# Variants of a minibinder against a Streptomyces holin

Target, a holin from Streptomyces: MSIHSTQQTCNHPARDITIVTLASGVASLGTAIVTMALHASPLATLTTSGAAFMAVLTAGMNVLKHVRRDS

Starting binder: SANEAYMNLVNRLITFLELLLKLLKKKQKKAPSKATLRIIRKTERAIRETKRMKAAGVPPEDTFNYALNSAQSVAADTLAIEAQ

Backbone model:
Amino acid sequence: MSIHSTQQTCNHPARDITIVTLASGVASLGTAIVTMALHASPLATLTTSGAAFMAVLTAGMNVLKHVRRDS
Amino acid sequence: SANEAYMNLVNRLITFLELLLKLLKKKQKKAPSKATLRIIRKTERAIRETKRMKAAGVPPEDTFNYALNSAQSVAADTLAIEAQ
């Protein structure tokens, strides 16, 4: 019956943002691993990983905005 | 809540900027340059302003947008000097 409570609202902005954040985090972690395997400096690794995080986050937030507009 | 999620993102962006600032300062100490110093000052301003907005009670979504744009700008500048 705990599943039943998830139908209280049609839109969960906090849940959606959290999902996008987690996806962005996974992307940045993957980027950091690849960058370190290429023997990049710590500065380059952090910056590239952060850029990947921000890029996926921006794309995900834009998708959420379009989904809400179309529904 | 959505405000809580935005504030968590703001905190993550502040952490990123602070770590980046630490590494930028290490680079400046080892190899001083005007380009690196310019990025350091930009990063310090971004951290300071984002924290000011948090303390002033600026809506979390607006604080997040500022922090995101600032972090993207600093990251782009940093990658540009690292590519040289």
């Amino acid at each position: 019956m705990s599943i039943h409570s998830t139908q209280q609202t049609c839109n969960h902005p906090a849940r959606d943002i959290t999902i996008v954040t987690l996806a962005s985090g996974v992307a940045s972690l993957g980027t950091a691993i690849v960058t370190m395997a290429l023997h990049a400096s710590p500065l380059a690794t952090l910056t590239t990983s952060g850029a990947a995080f921000m890029a996926v986050l921006t794309a995900g937030m834009n998708v959420l905005k379009h989904v809400r507009r179309d529904s | 809540s959505a405000n809580e999620a935005y504030m968590n993102l703001v905190n993550r962006l502040i952490t990123f900027l602070e770590l980046l600032l630490k590494l930028l300062k290490k680079k400046q100490k080892k190899a001083p340059s005007k380009a690196t110093l310019r990025i350091i000052r930009k990063t310090e301003r971004a951290i300071r302003e984002t924290k000011r907005m948090k303390a002033a009670g600026v809506p979390p979504e607006d604080t997040f947008n500022y922090a995101l744009n600032s972090a993207q700008s600093v990251a782009a500048d940093t990658l540009a000097i690292e590519a040289q």

All structures and outcomes here are computed predictions, unverified by experiment.

## L24Y/A71L/A75S

In the starting binder, the initial template, Leu24 rests on target Leu43, Ala71 rests on target Met54, and Ala75 grazes target Thr47 and Met54. L24Y/A71L/A75S is predicted to be a heavy loss for binding. No reliable pose emerges, possibly because the larger side chains crowd the helices.

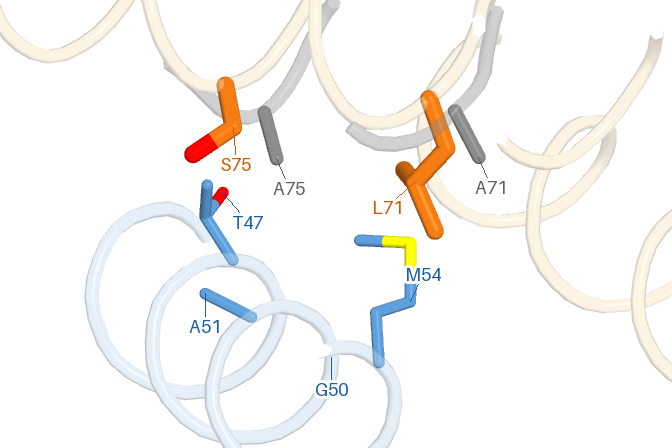
A71L/A75S laid onto the template's pose near target Thr47, Ala51 and Met54, with old side chains gray, new ones orange and target residues blue. These views use one predicted model apiece and draw its polar contacts as dashes; only those that persist from model to model count as bonds in the text.

## R12Y/L20G/L68Q

Binder Arg12 skims target Thr21, while Leu20 and Leu68 meet target Leu46 and Met54, respectively. Carrying R12Y/L20G/L68Q, the binder is expected to attach less firmly. Tyr12 reaches target Phe53, and Gln68 replaces binder Gln72 in hydrogen bonding to target Thr58. However, Gly20 makes little contact and binder Phe16 leaves target Met54, losses that may outweigh the gains.

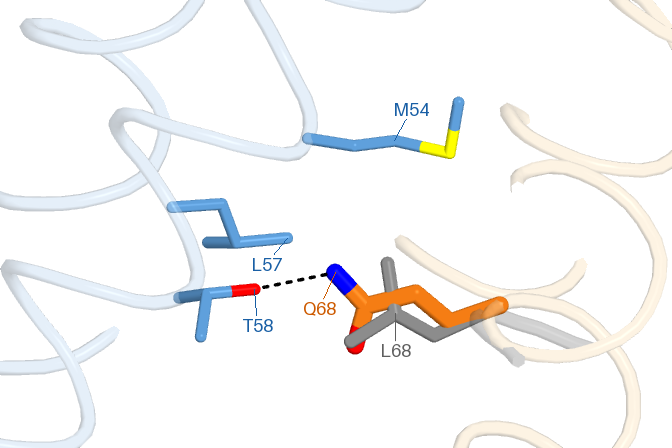
L68Q beside target Met54, Leu57 and Thr58.

## S1W/A2L/A5M

Binder Ser1 brushes target Ala14, Ala2 brushes target Pro13, Ala14 and Ile17, and Ala5 sits against that isoleucine. The binder bearing S1W/A2L/A5M is predicted to stick far worse than the template. It cannot be placed with confidence, so no contacts explain the result.

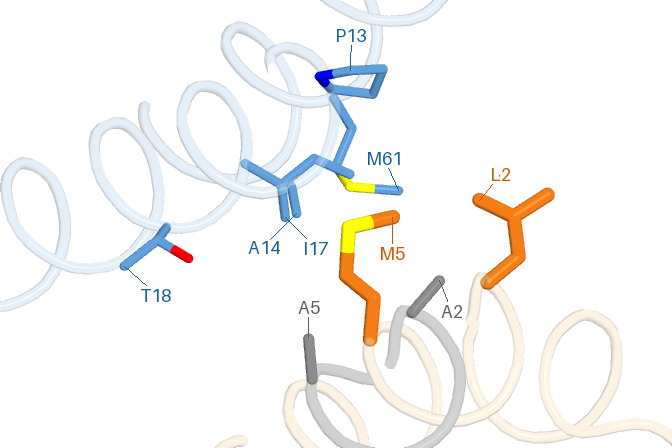
A2L/A5M near target Pro13, Ala14 and Ile17.

## L20F/A71G/E82N

Binder Leu20 and Ala71 contact target Leu46 and Met54, while Glu82 hydrogen bonds to target Ser41 and touches target Leu43. The prediction counts L20F/A71G/E82N as a major setback for binding. The pose is uncertain. Glycine may loosen the binder's third helix, but its effect is not isolated.

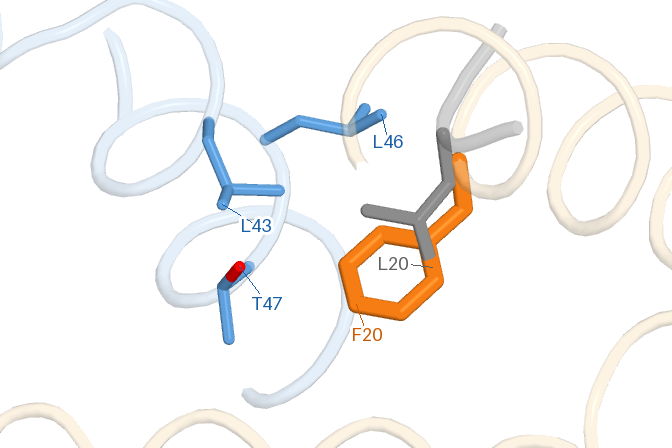
L20F beside target Leu43, Leu46 and Thr47.

## A71I

Binder Ala71 lies against target Met54. With A71I alone, the binder is expected to hold much less firmly. No dependable pose remains, suggesting that this site needs a small, helix-favoring residue and cannot accommodate branched isoleucine.

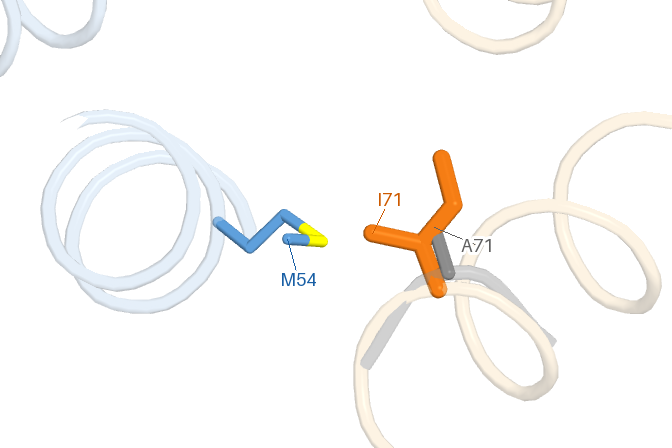
A71I beside target Met54.

## R12I

Binder Arg12 has only a glancing contact with target Thr21. The binder bearing R12I is predicted to stick better than the template, and becomes the new template. Ile12 packs against target Phe53, whose nonpolar ring probably suits a hydrocarbon side chain better than a charged one.

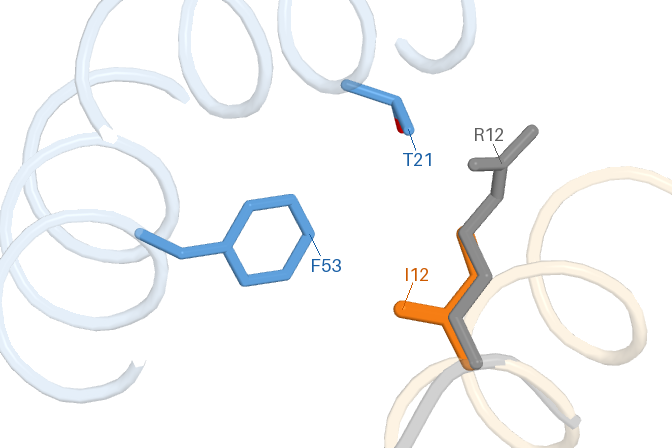
R12I with target Thr21 and Phe53.

## L9Y/I12D/L68M

Binder Leu9 contacts target Thr21 and Leu57, Ile12 covers target Phe53, and Leu68 meets target Met54. L9Y/I12D/L68M is a predicted loss for binding. Tyr9 adds a hydrogen bond to target Thr21 and Met68 reaches target Leu57, but Asp12 scarcely touches the phenylalanine. Binder Tyr6 also leaves target Ile17. A new salt bridge between binder Glu61 and target Lys65 apparently fails to offset the lost packing.

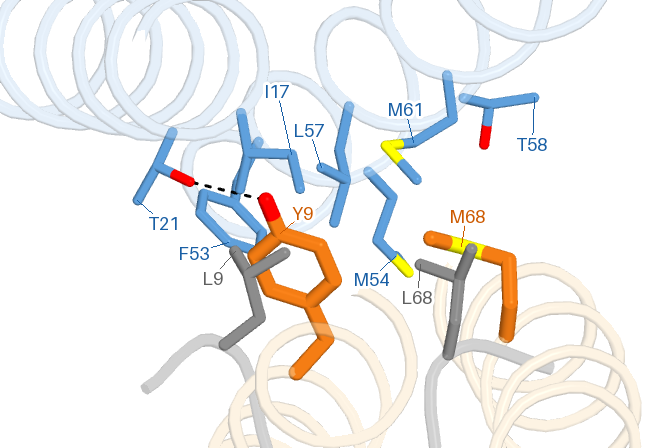
L9Y/L68M near target Thr21, Met54 and Leu57.

## A2L/I12N/E82S

In the template, Ala2 rests on target Pro13, Ile12 on target Phe53, and Glu82 on target Ser41 and Leu43. Carrying A2L/I12N/E82S, the binder is expected to attach far less firmly. Leu2 gains target Ile17, but Asn12 and Ser82 keep no lasting contact. Losing both footholds is a plausible cause.

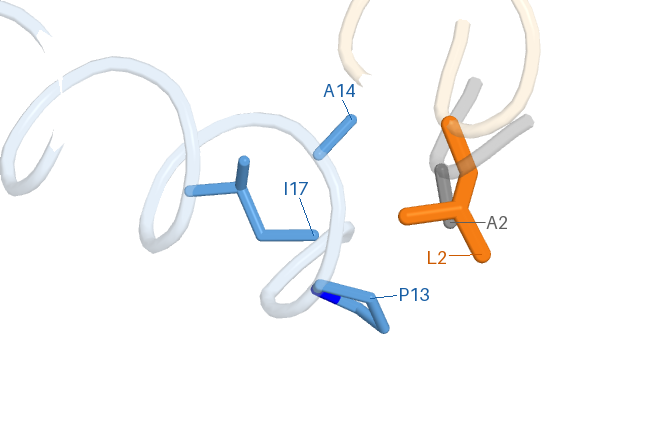
A2L beside target Pro13, Ala14 and Ile17.

## F16Q/L68M/A75D

Binder Phe16 spans target Leu46, Gly50 and Met54. Leu68 touches that methionine, and Ala75 grazes it and target Thr47. The F16Q/L68M/A75D binder is predicted to stick worse than the template. Met68 adds target Leu57 and Asp75 hydrogen bonds to the backbone of target Ala51, but Gln16 only skims the surface. Glutamine probably fills the space over the target's glycine less well than a ring.

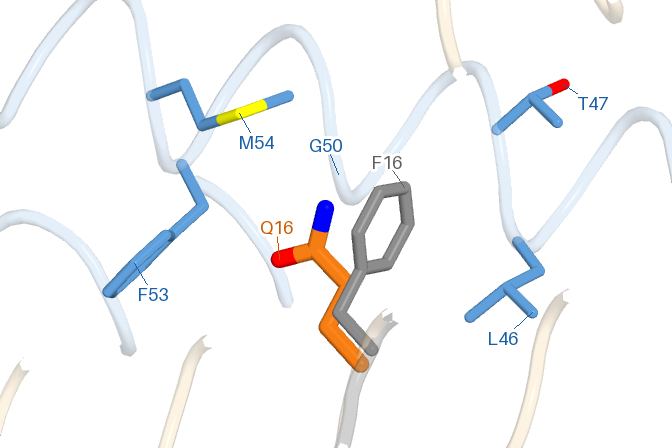
F16Q near target Leu46, Gly50, Phe53 and Met54.

## L9F/L23Q/E82R

Binder Leu9 meets target Thr21 and Leu57, Leu23 meets target Pro42, Leu43 and Leu46, and Glu82 hydrogen bonds to target Ser41. Modelling marks L9F/L23Q/E82R as a severe loss for binding. Of these target partners, Phe9 keeps only Leu57 and Gln23 only Leu43, while Arg82 shifts to target Ala44. Thinner packing at both ends of the first helix may be responsible.

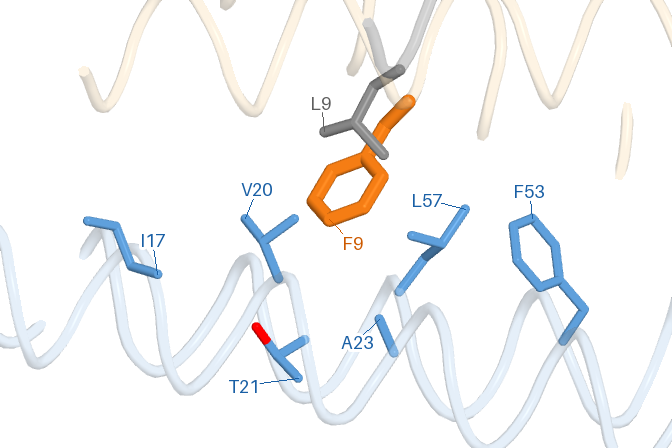
L9F near target Thr21, Phe53 and Leu57.

## L20F/L23F/Q72K

Binder Leu20 and Leu23 share target Leu46, and Leu23 also covers target Pro42 and Leu43. Binder Gln72 touches target Met54 and hydrogen bonds to target Thr58. With L20F/L23F/Q72K, predicted attachment is much less firm. Lys72 preserves its contacts, and Phe20 gains target Leu43 and Thr47 as Phe23 loses the former. Binder Leu13 and Phe16 both leave target Met54, suggesting that the added rings displace the helix.

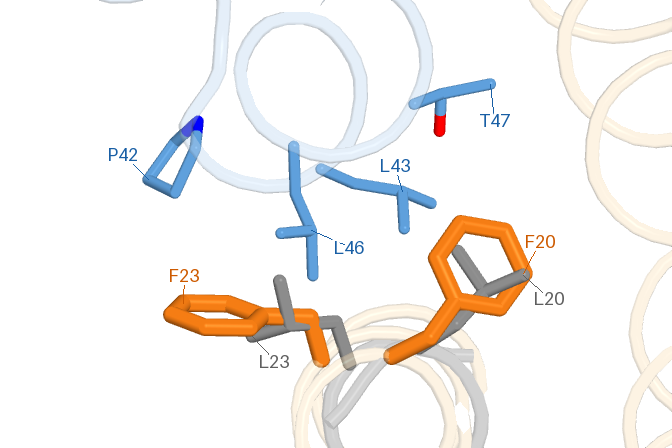
L20F/L23F beside target Pro42, Leu43, Leu46 and Thr47.

## S1M/A67L/T78I

Binder Ser1 grazes target Ala14, Ala67 has no stable contact, and Thr78 lies on target Leu43 and Thr47. The binder bearing S1M/A67L/T78I is expected to stick far worse than the template. The new residues keep the same partners, and the small shifts elsewhere do not explain the drop.

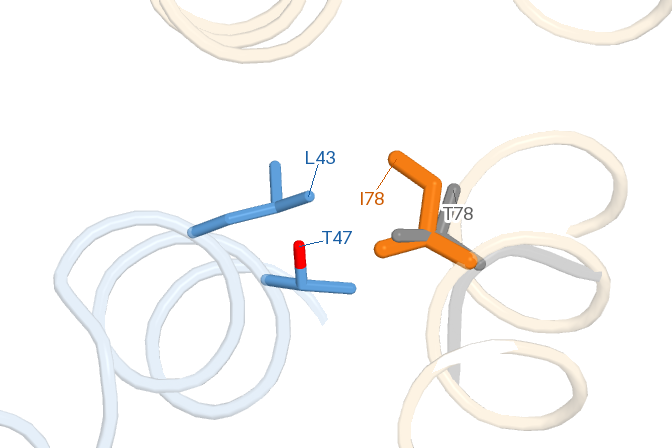
T78I beside target Leu43 and Thr47.

## L9T/F16Y/L20A

Binder Leu9 contacts target Thr21 and Leu57, Phe16 spans target Leu46, Gly50 and Met54, and Leu20 adjoins target Leu46. L9T/F16Y/L20A comes out as a predicted loss for binding. Thr9 hydrogen bonds to target Thr21 and Tyr16 retains the ring's partners, but Ala20 hardly reaches the target. Shortening the two leucines likely buries less nonpolar surface.

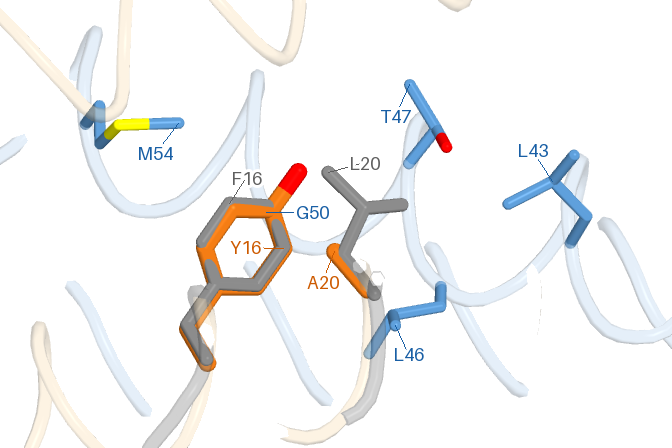
F16Y/L20A near target Leu43, Leu46, Gly50 and Met54.

## L24F/K27Q/A71P

Binder Leu24 and Lys27 both touch target Leu43, and Ala71 touches target Met54. Carrying L24F/K27Q/A71P, the binder is predicted to attach far less firmly. No trustworthy pose is found, as with every replacement of Ala71. A mid-helix proline probably disrupts the backbone, though the other changes may contribute.

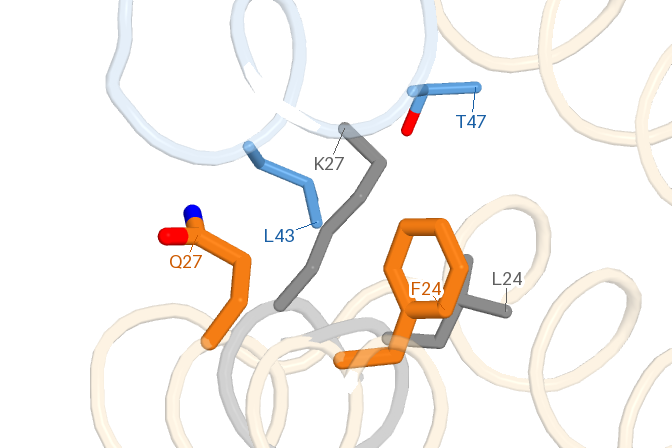
L24F/K27Q near target Leu43 and Thr47.

## S73A

Binder Ser73 makes no persistent contact with the target. The S73A binder is expected to stick about as well as the template, which is retained. Ala73 also stays clear of the target, which probably explains the tolerance.

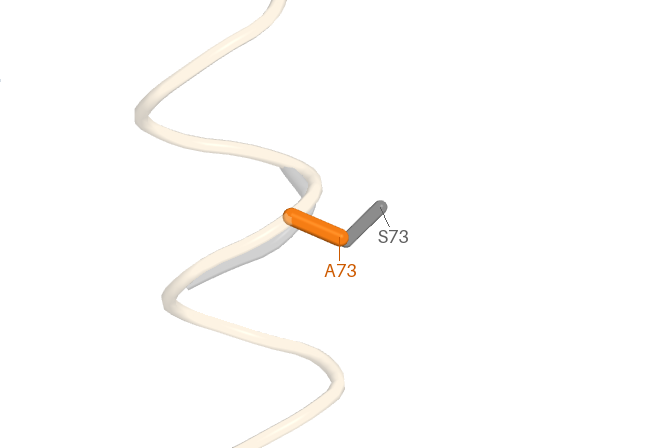
S73A, with no target residue close enough to be drawn.

## T78V

Binder Thr78 rests on target Leu43 and Thr47. T78V is predicted to be roughly neutral for binding and is not adopted. Valine has a similar shape and keeps both partners, so the threonine hydroxyl appears dispensable.

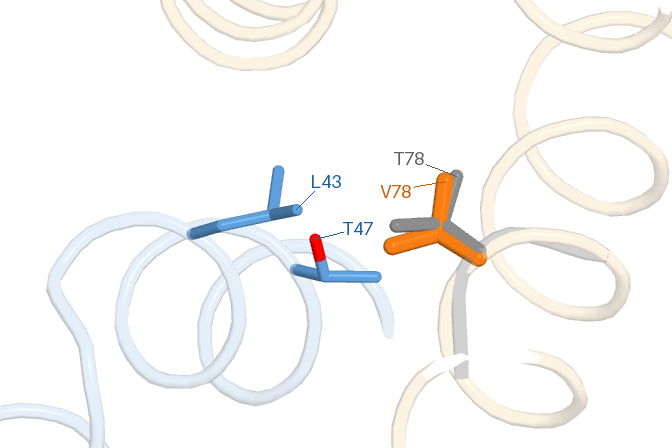
T78V beside target Leu43 and Thr47.

## L9I/F16W/F64I

Binder Leu9 and Phe64 share target Leu57, Leu9 also meets target Thr21, and Phe16 covers target Leu46, Gly50 and Met54. With L9I/F16W/F64I, the binder is expected to attach about as firmly, and the template stands. Trp16 keeps its partners and adds a hydrogen bond to the backbone of target Leu46. Ile9 loses the threonine and Ile64 loses steady contact, so gains and losses may cancel.

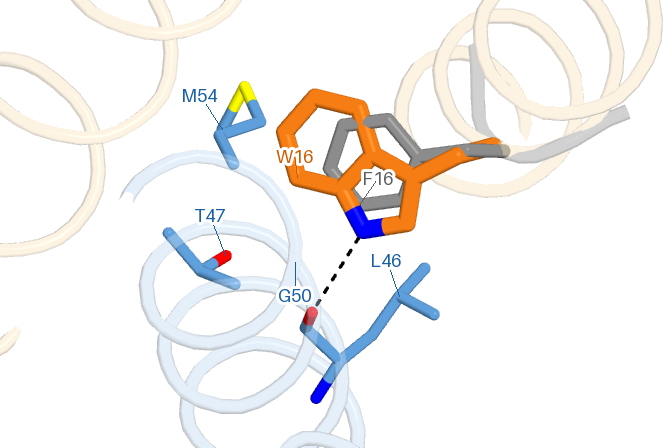
F16W beside target Leu46, Thr47, Gly50 and Met54.

## S1A/Y6F/L79A

Binder Ser1 brushes target Ala14, Tyr6 contacts target Ile17 and Met61, and Leu79 rests on target Thr47. The binder bearing S1A/Y6F/L79A is predicted to stick much worse than the template. Ala1 changes little, but Phe6 loses the methionine and Ala79 only grazes the threonine. Either loss could underlie the drop.

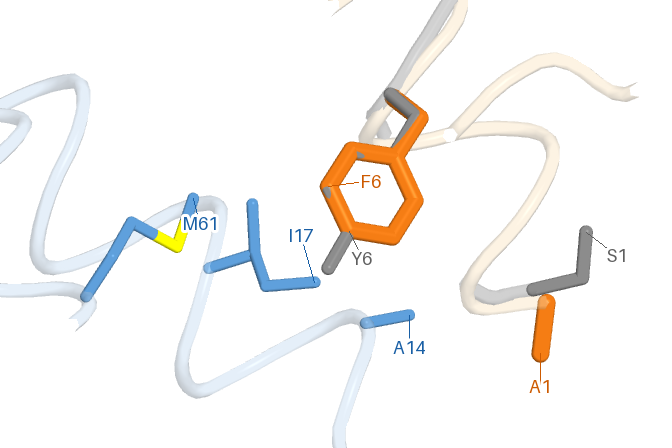
S1A/Y6F near target Ala14, Ile17 and Met61.

## A5P/T78V/L79F

Binder Ala5 meets target Ile17, Thr78 meets target Leu43 and Thr47, and Leu79 shares that threonine. A5P/T78V/L79F is a predicted win for binding and becomes the template. Pro5 adds target Ala14, and Phe79 extends to target Thr48 and Ala51. Binder Phe16, Lys27 and Gln72 lose their links to target Met54, Leu43 and Thr58, respectively. Since T78V alone is about neutral, the gain probably comes from the broad Phe79 ring, from Pro5 near the helix start where proline is tolerated, or from both.

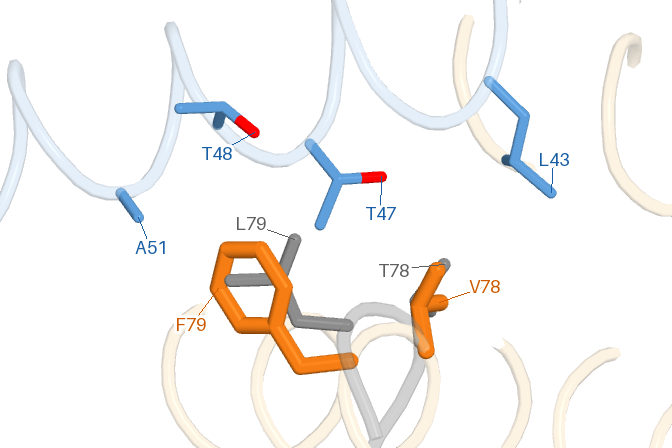
T78V/L79F beside target Leu43, Thr47, Thr48 and Ala51.

## Overall best design

The best design carries A5P/R12I/T78V/L79F. It is predicted to bind far better than the starting binder, with a confidently modelled interface.

Final binder: SANEPYMNLVNILITFLELLLKLLKKKQKKAPSKATLRIIRKTERAIRETKRMKAAGVPPEDTFNYALNSAQSVAADVFAIEAQ

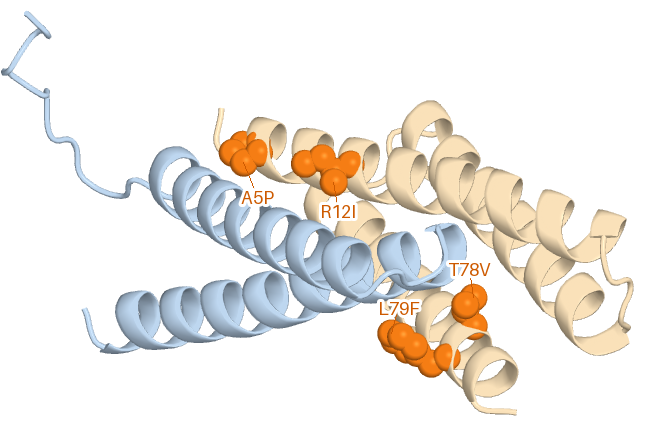
The final complex, with the target pale blue, the binder pale orange and side chains that differ from the start as orange spheres.

## What the predictions favor

The predictions favor nonpolar packing from the binder's first and third helices. On the first, Pro5, Tyr6 and Leu9 cover target Ala14, Ile17, Thr21, Leu57 and Met61. Ile12 meets target Phe53, the only gain traced to a single change. Position 16 appears to suit an aromatic ring over target Leu46 and Gly50, and positions 20, 23 and 24 suit leucines around target Pro42, Leu43 and Leu46.

On the third helix, Ala71 is best left unchanged against target Met54, which binder Leu13, Leu68 and Gln72 also contact. Position 78 accepts threonine or valine, and a large nonpolar residue at 79 appears to suit target Thr47, Thr48 and Ala51.

The predictions disfavor variants with polar replacements at binder positions 12, 16 or 23, truncation at 20 or 79, or paired rings at 20 and 23, although all these come with other changes. Every variant replacing binder Glu82 also fares much worse, even though it has no steady contact in the final model. No variant that trades nonpolar packing for new hydrogen bonds improves predicted binding.